The target was a DUF3168 domain-containing protein from Deinococcus.

Target sequence: MSGPYDVLADAYAALLELTERVYLPDQSLPDDETPLIRLDLIGWTDRARYGSASALTRIQVSVWANSLDAAISLHQQARERLVGLRYRPDGGGQLSDPDTKQFGWRADYRR

Starting nanobody, numbered sequentially: DVQLQASGGGSVQAGGSLRLSCVASQNIEDFDYVGWYRQVPGSQRERVALIVFSTTYYAGSVEGRFTISRDNAKNSIYLQMNNLKPEDSAVYYCRARGSNSYWGQGTQVTVSS

Predicted structure:
Amino acid sequence: MSGPYDVLADAYAALLELTERVYLPDQSLPDDETPLIRLDLIGWTDRARYGSASALTRIQVSVWANSLDAAISLHQQARERLVGLRYRPDGGGQLSDPDTKQFGWRADYRR
Amino acid sequence: DVQLQASGGGSVQAGGSLRLSCVASQNIEDFDYVGWYRQVPGSQRERVALIVFSTTYYAGSVEGRFTISRDNAKNSIYLQMNNLKPEDSAVYYCRARGSNSYWGQGTQVTVSS
Repeated sequence: MSGPYDVLADAYAALLELTERVYLPDQSLPDDETPLIRLDLIGWTDRARYGSASALTRIQVSVWANSLDAAISLHQQARERLVGLRYRPDGGGQLSDPDTKQFGWRADYRR
Repeated sequence: DVQLQASGGGSVQAGGSLRLSCVASQNIEDFDYVGWYRQVPGSQRERVALIVFSTTYYAGSVEGRFTISRDNAKNSIYLQMNNLKPEDSAVYYCRARGSNSYWGQGTQVTVSS
């Protein structure tokens, strides 16, 4: 994991202050342990739409829990931490997993 | 499971130095997150120094005085603390994380003026 994920380092560290269950893209999720946060690097913007060259990083934060209310609540705390790191929220929405009966809330962030 | 044993604390006068050590019971070479936290009674535990992937972070109050390092051959994490101040007095905890986080039991640092 060393090196390639340095762009995620501060987000990863900040989210770990909320819960021990924060997972990177190459880590296996636990089968039945929620709530959890998944942190993904999803790419960069091809153009500086917001006028900043440093806005090339896009991440996705997904929270999974056994109820939608729990997922939204934890995600709101995550959002506050990421906004403090100067990430800008860029959309989000509800997820559900019919196979596991878990509820999720996902949002994208760019910086 | 990995067990972490923190040591190296003690009493020193302001301006002094201490080196904390944290030894893991197993290989932690692939752990992407290692660090030191500290806690004063009645307060929340605060981050002091981290190595996250290849990036280091320091609390503003310790930057320039403290240095975190790791030695994977010895399964160890270190905190070199120089120019210590009374406000650095706390119990210091090491942390190492791979898929799960593991915490040491703490080592007391006391800095007298």

Every structure and outcome here is a prediction, with no measurements behind it.

## Step 1: F53Y/R97K

Predicted binding was greatly reduced by F53Y/R97K. In the starting binder, CDR2 residue F53 lay against target Y5, D6, A9, Y12 and L24. R97, in CDR3, rested on target L16, formed a salt bridge with E20, and hydrogen-bonded to Y12 and the backbone of E20 and V22. The variant could not be placed reliably, and neither change could be blamed individually. The start remained the working design.

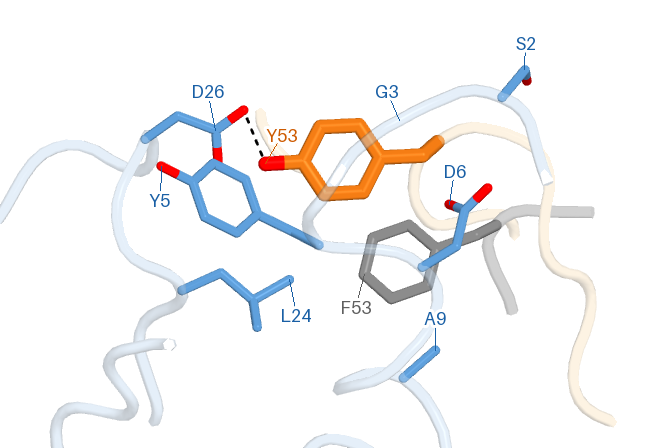
F53Y near target Y5, D6, A9 and L24, with the old side chain gray, the new one orange and target residues blue. Here and below, any dashes link polar atoms that lie close in one sampled model; the discussion ignores those that don't recur across predictions.

## Step 2: D32N

D32N was computed to be favorable and entered the working design. This CDR1 aspartate had only grazed target L24, and asparagine lightly brushed Y12 and Q27 as well. Such faint contacts explained little, though removing a negative charge near an acidic target may have helped.

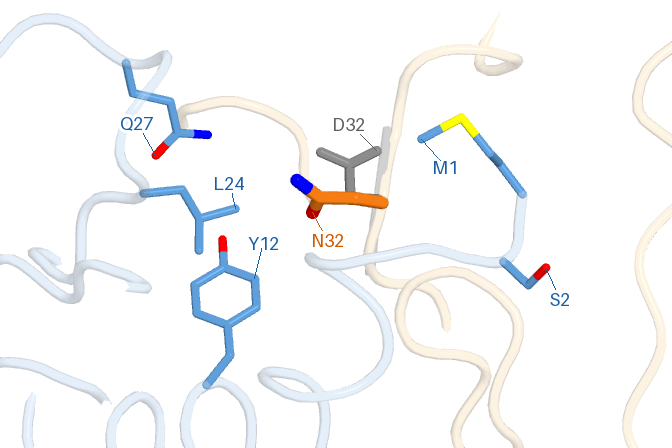
D32N with target Y12, L24 and Q27.

## Step 3: T55V

T55V ranked higher and was kept. In CDR2, threonine had scarcely reached target D6 and A9, whereas valine settled against both. Replacing a hydroxyl with a methyl probably suited the small nonpolar patch at A9. The gain came although binder framework residue R47 lost its salt bridge to target E17.

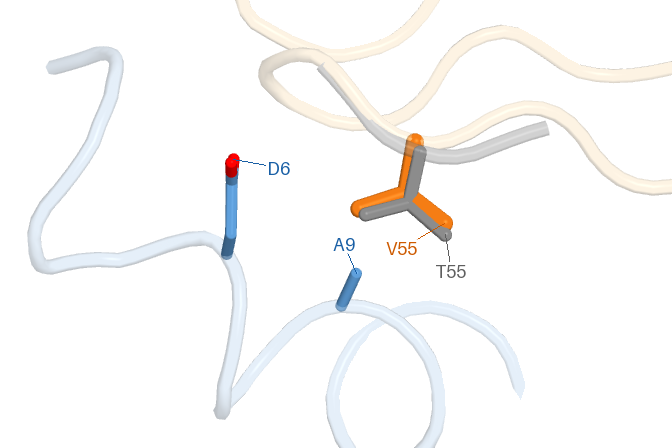
T55V beside target D6 and A9.

## Step 4: R97S

R97S was predicted to be very harmful and was dropped. No dependable binding arrangement emerged. Serine was presumably too short to replace arginine's bonds to target Y12, E20 and V22.

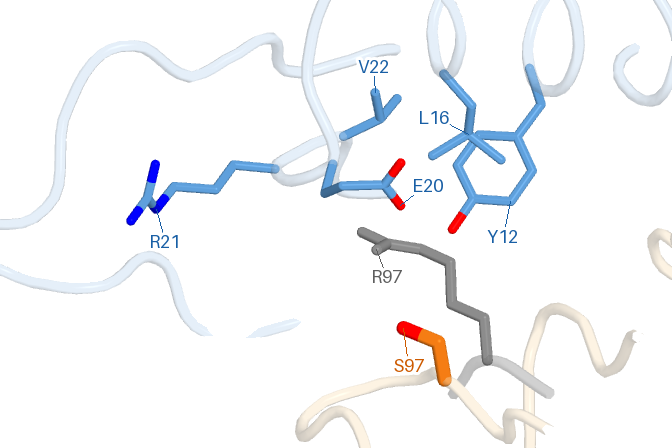
R97S with target Y12, L16, E20 and V22.

## Step 5: Y57D

With Y57D, predicted binding was essentially unchanged, so the working design kept its tyrosine. That CDR2 residue had covered target A9 and D10 and hydrogen-bonded to the D10 backbone. Aspartate made no lasting contact, suggesting that these interactions contributed little overall.

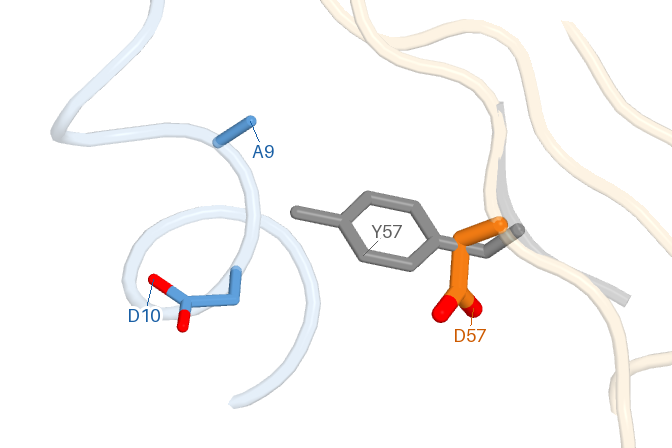
Y57D near target A9 and D10.

## Step 6: R95Y

R95Y, in CDR3, was predicted to be harmless but brought no clear gain and was not adopted. Arginine's salt bridge to target E20 gave way to a glancing contact, and E20 also lost its salt bridge with binder R97 and its hydrogen bond with binder S101. New hydrogen bonds, from binder N32 to target Y12 and from binder R47 to the backbone of target A13, may have compensated.

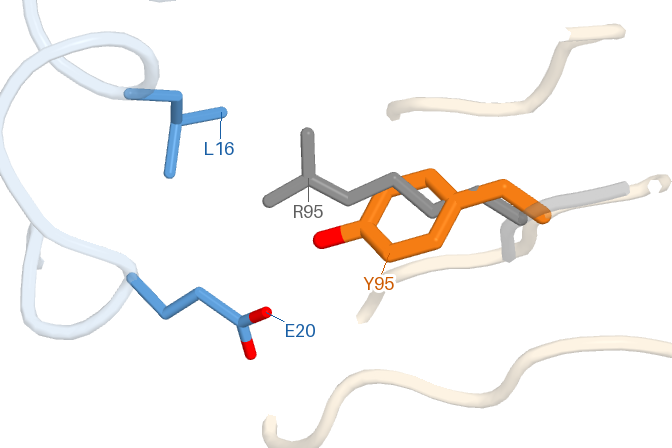
R95Y beside target L16 and E20.

## Step 7: R97W

R97W ranked far lower and was discarded. The variant had no convincing placement on the target. Tryptophan offered bulk, but its rigid, uncharged ring probably could not reproduce arginine's hydrogen bonds to target Y12 and the backbone of E20 and V22.

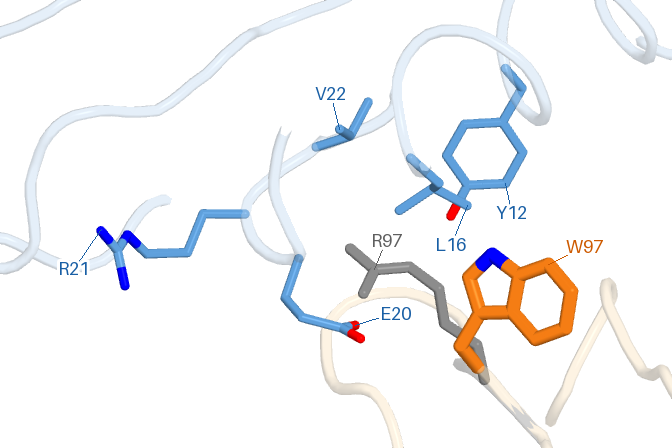
R97W laid onto the earlier design's pose, with target Y12, L16, E20 and V22.

## Step 8: Y57N

Y57N was computed to be about neutral, and the working design stayed as it was. Like aspartate, asparagine gave up the contacts with target A9 and D10 and formed no steady replacement. The ring appeared dispensable whether its substitute was charged or neutral.

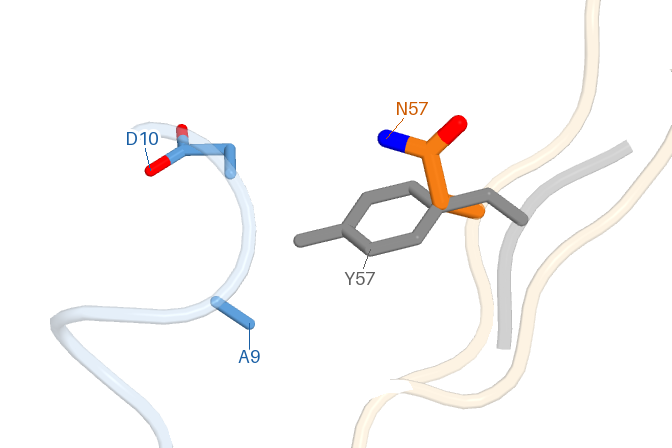
Y57N with target A9 and D10.

## Step 9: R95N/S101W

The CDR3 pair R95N/S101W was expected to reduce affinity sharply and was rejected. Target E20 lost its salt bridge with binder R95 and its hydrogen bond with binder S101. N95 found no stable partner, while W101 leaned on target L16 and E20. Binder Y33 also lost contact with target Y12 and L16, and binder R97 lost its bond to Y12. Since R95Y had been tolerated, crowding by tryptophan was a plausible cause, though neither change was tested alone.

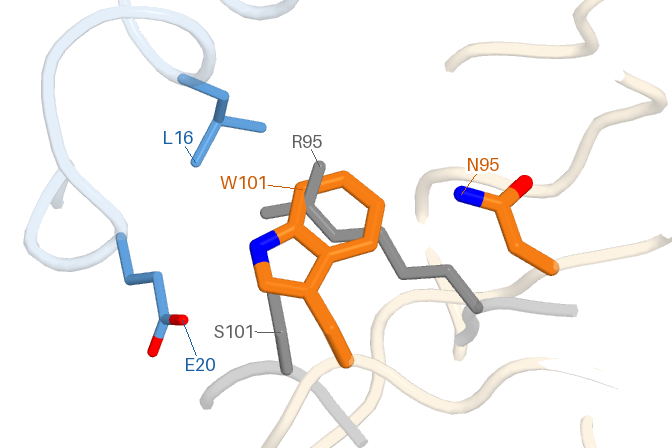
R95N/S101W near target L16 and E20.

## Step 10: Y57L/S99N

Predicted binding was improved by Y57L/S99N, and both changes were carried forward. Leucine only skimmed target A9, D10 and A13. In CDR3, serine had made faint contact with target Y23 and Q27, whereas asparagine lay against Q27 and hydrogen-bonded to the S28 backbone. The salt bridge from binder R47 to target E17 also returned. Asparagine's longer reach may have mattered, but the two changes were not separated.

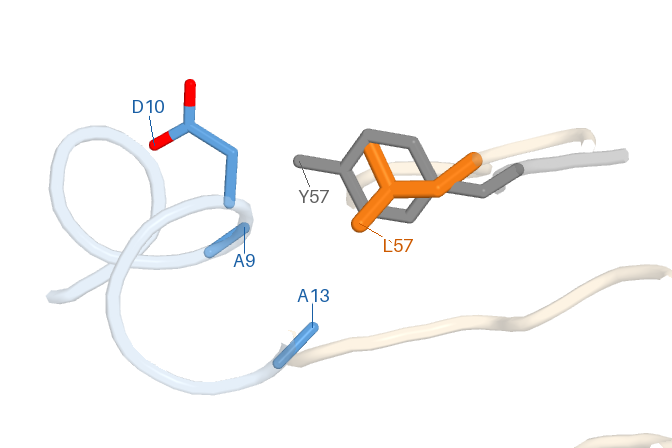
Y57L beside target A9, D10 and A13.

## Step 11: Y33F/S54N

Y33F/S54N ranked about level with the working design and was not retained. In CDR1, phenylalanine preserved tyrosine's contacts with target Y12, A13 and L16, suggesting that the ring mattered more than the hydroxyl. In CDR2, asparagine kept serine's backbone and side-chain hydrogen bonds to target D6 and added some packing there, without evident benefit.

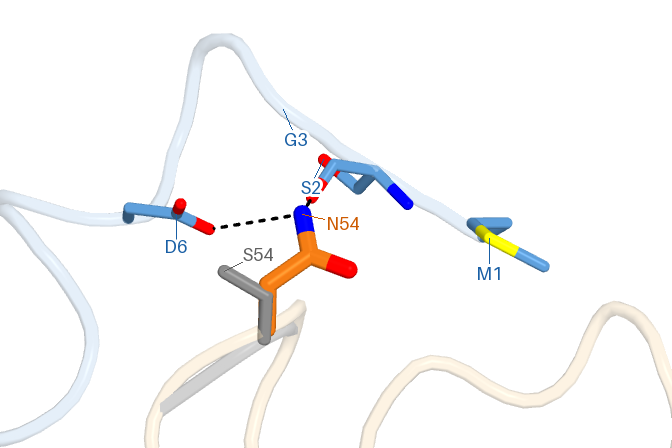
S54N with target M1, S2, G3 and D6.

## Step 12: V55T/S101L

V55T/S101L was computed to be unfavorable and was set aside. The restored threonine hydrogen-bonded to target D6 and still met A9, while leucine replaced serine's hydrogen bond to target E20 with nonpolar contact. Binder R95 lost its salt bridge to E20, binder R97 its contact with target L16, and binder G98 its backbone bond to target Q27. Undoing step 3 and placing a greasy side chain beside a carboxylate could both have contributed.

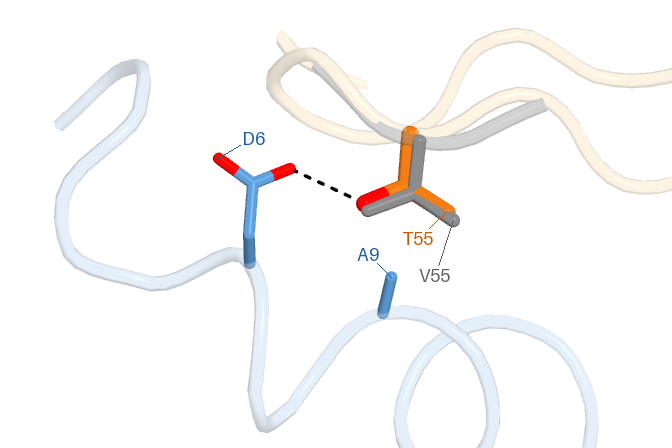
V55T near target D6 and A9.

## Step 13: V52W

V52W was predicted to be strongly harmful, so valine stayed. This CDR2 residue had rested on target A9, and tryptophan spread over Y5, L8, A9, Y12 and L24. Its binder neighbor F53, however, lost contact with target D6, L8 and A9. The larger ring seemed to compete for a surface that F53 already filled well.

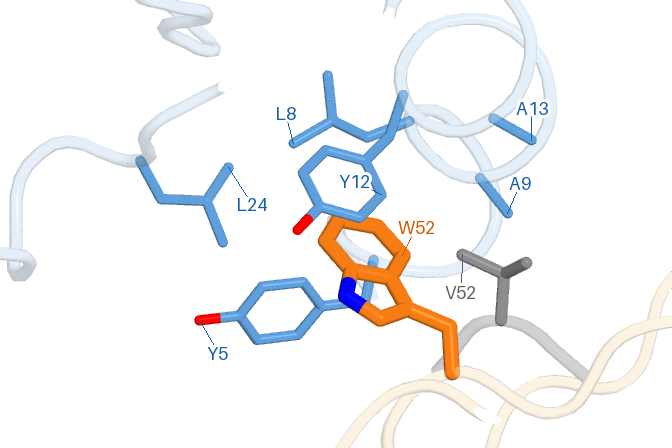
V52W among target Y5, L8, A9, Y12 and L24.

## Step 14: V55N/R97V

V55N/R97V ranked much lower and was not kept. N55 hydrogen-bonded to target D6 and stayed against A9. V97 still met target L16 but lacked arginine's hydrogen bonds to Y12, E20 and V22, and binder N99 lost its bond to target S28. The earlier single changes at position 97 made the missing arginine the likelier cause, although N55 may have played a part.

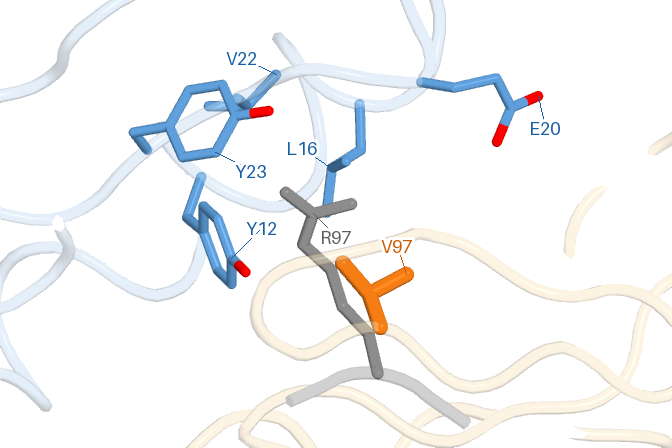
R97V with target Y12, L16, E20 and V22.

## Step 15: F53N/L57V

F53N/L57V was computed to be highly unfavorable and left the working design unaltered. Binder F53 had nestled among target M1, Y5, D6, L8, A9, Y12 and L24, while binder L57 had been peripheral. The variant gave no trustworthy complex to inspect. Because position 57 had tolerated other changes, putting a small polar amide into the largely hydrophobic site of F53 was the more probable problem.

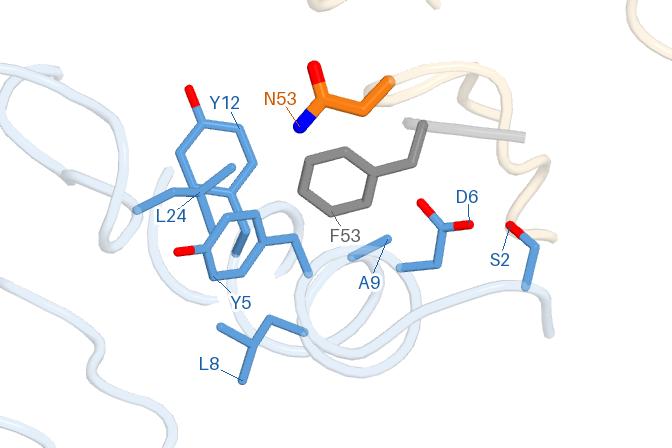
F53N among target Y5, L8, A9, Y12 and L24.

## Step 16: R97A

R97A was expected to reduce affinity greatly and was rejected. Alanine retained contact with target L16 but could not supply the hydrogen bonds to Y12, E20 and V22. Binder G98 and N99 also lost their hold on target Q27. New contacts from binder N32 and V52 to target Y12 apparently could not replace arginine's polar network.

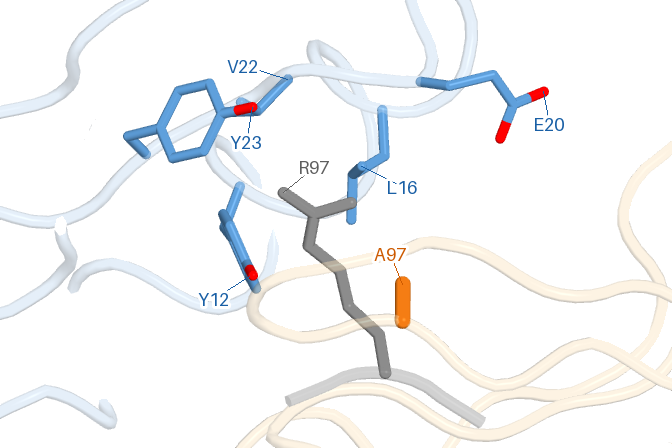
R97A near target Y12, L16, E20 and V22.

## The resulting design

The best design carried D32N/T55V/Y57L/S99N and ranked far higher than the start in predicted binding.

Final sequence: DVQLQASGGGSVQAGGSLRLSCVASQNIEDFNYVGWYRQVPGSQRERVALIVFSVTLYAGSVEGRFTISRDNAKNSIYLQMNNLKPEDSAVYYCRARGNNSYWGQGTQVTVSS

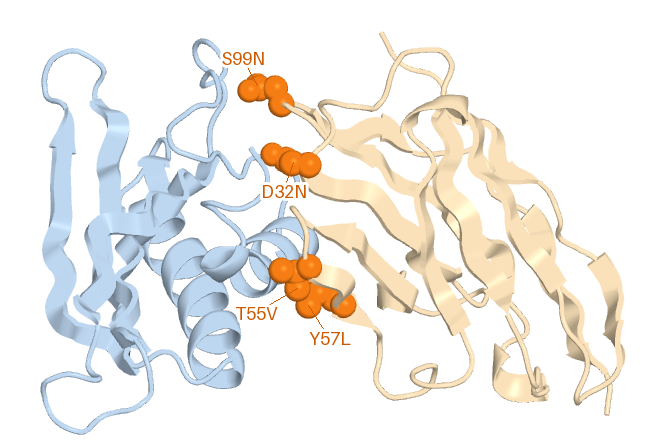
The whole final complex, with the target pale blue, the binder pale orange and the D32N/T55V/Y57L/S99N side chains as orange spheres.

## What the predictions favored

Two binder positions appeared to carry the interface: arginine at 97, bonding to target Y12 and the backbone of E20 and V22, and phenylalanine at 53, filling the hydrophobic surface around target Y5, A9, Y12 and L24. Every variant that replaced either ranked far lower, even with lysine or tyrosine, although F53 was only changed in pairs.

Around these, the predictions favored neutral asparagine at 32, compact valines at 52 and 55 against target A9, and asparagine at 99 reaching target Q27 and S28, tested together with leucine at 57. They were compatible with either aromatic ring tried at 33 and with serine or asparagine at 54 bonding to target D6. Position 57 was permissive, and 95 accepted tyrosine.

Besides replacing F53 or R97, the changes to avoid were tryptophan at 52 and, on the evidence of paired changes, large hydrophobic residues at 101, where serine bonded to target E20. In both places, added packing came at the expense of neighboring contacts.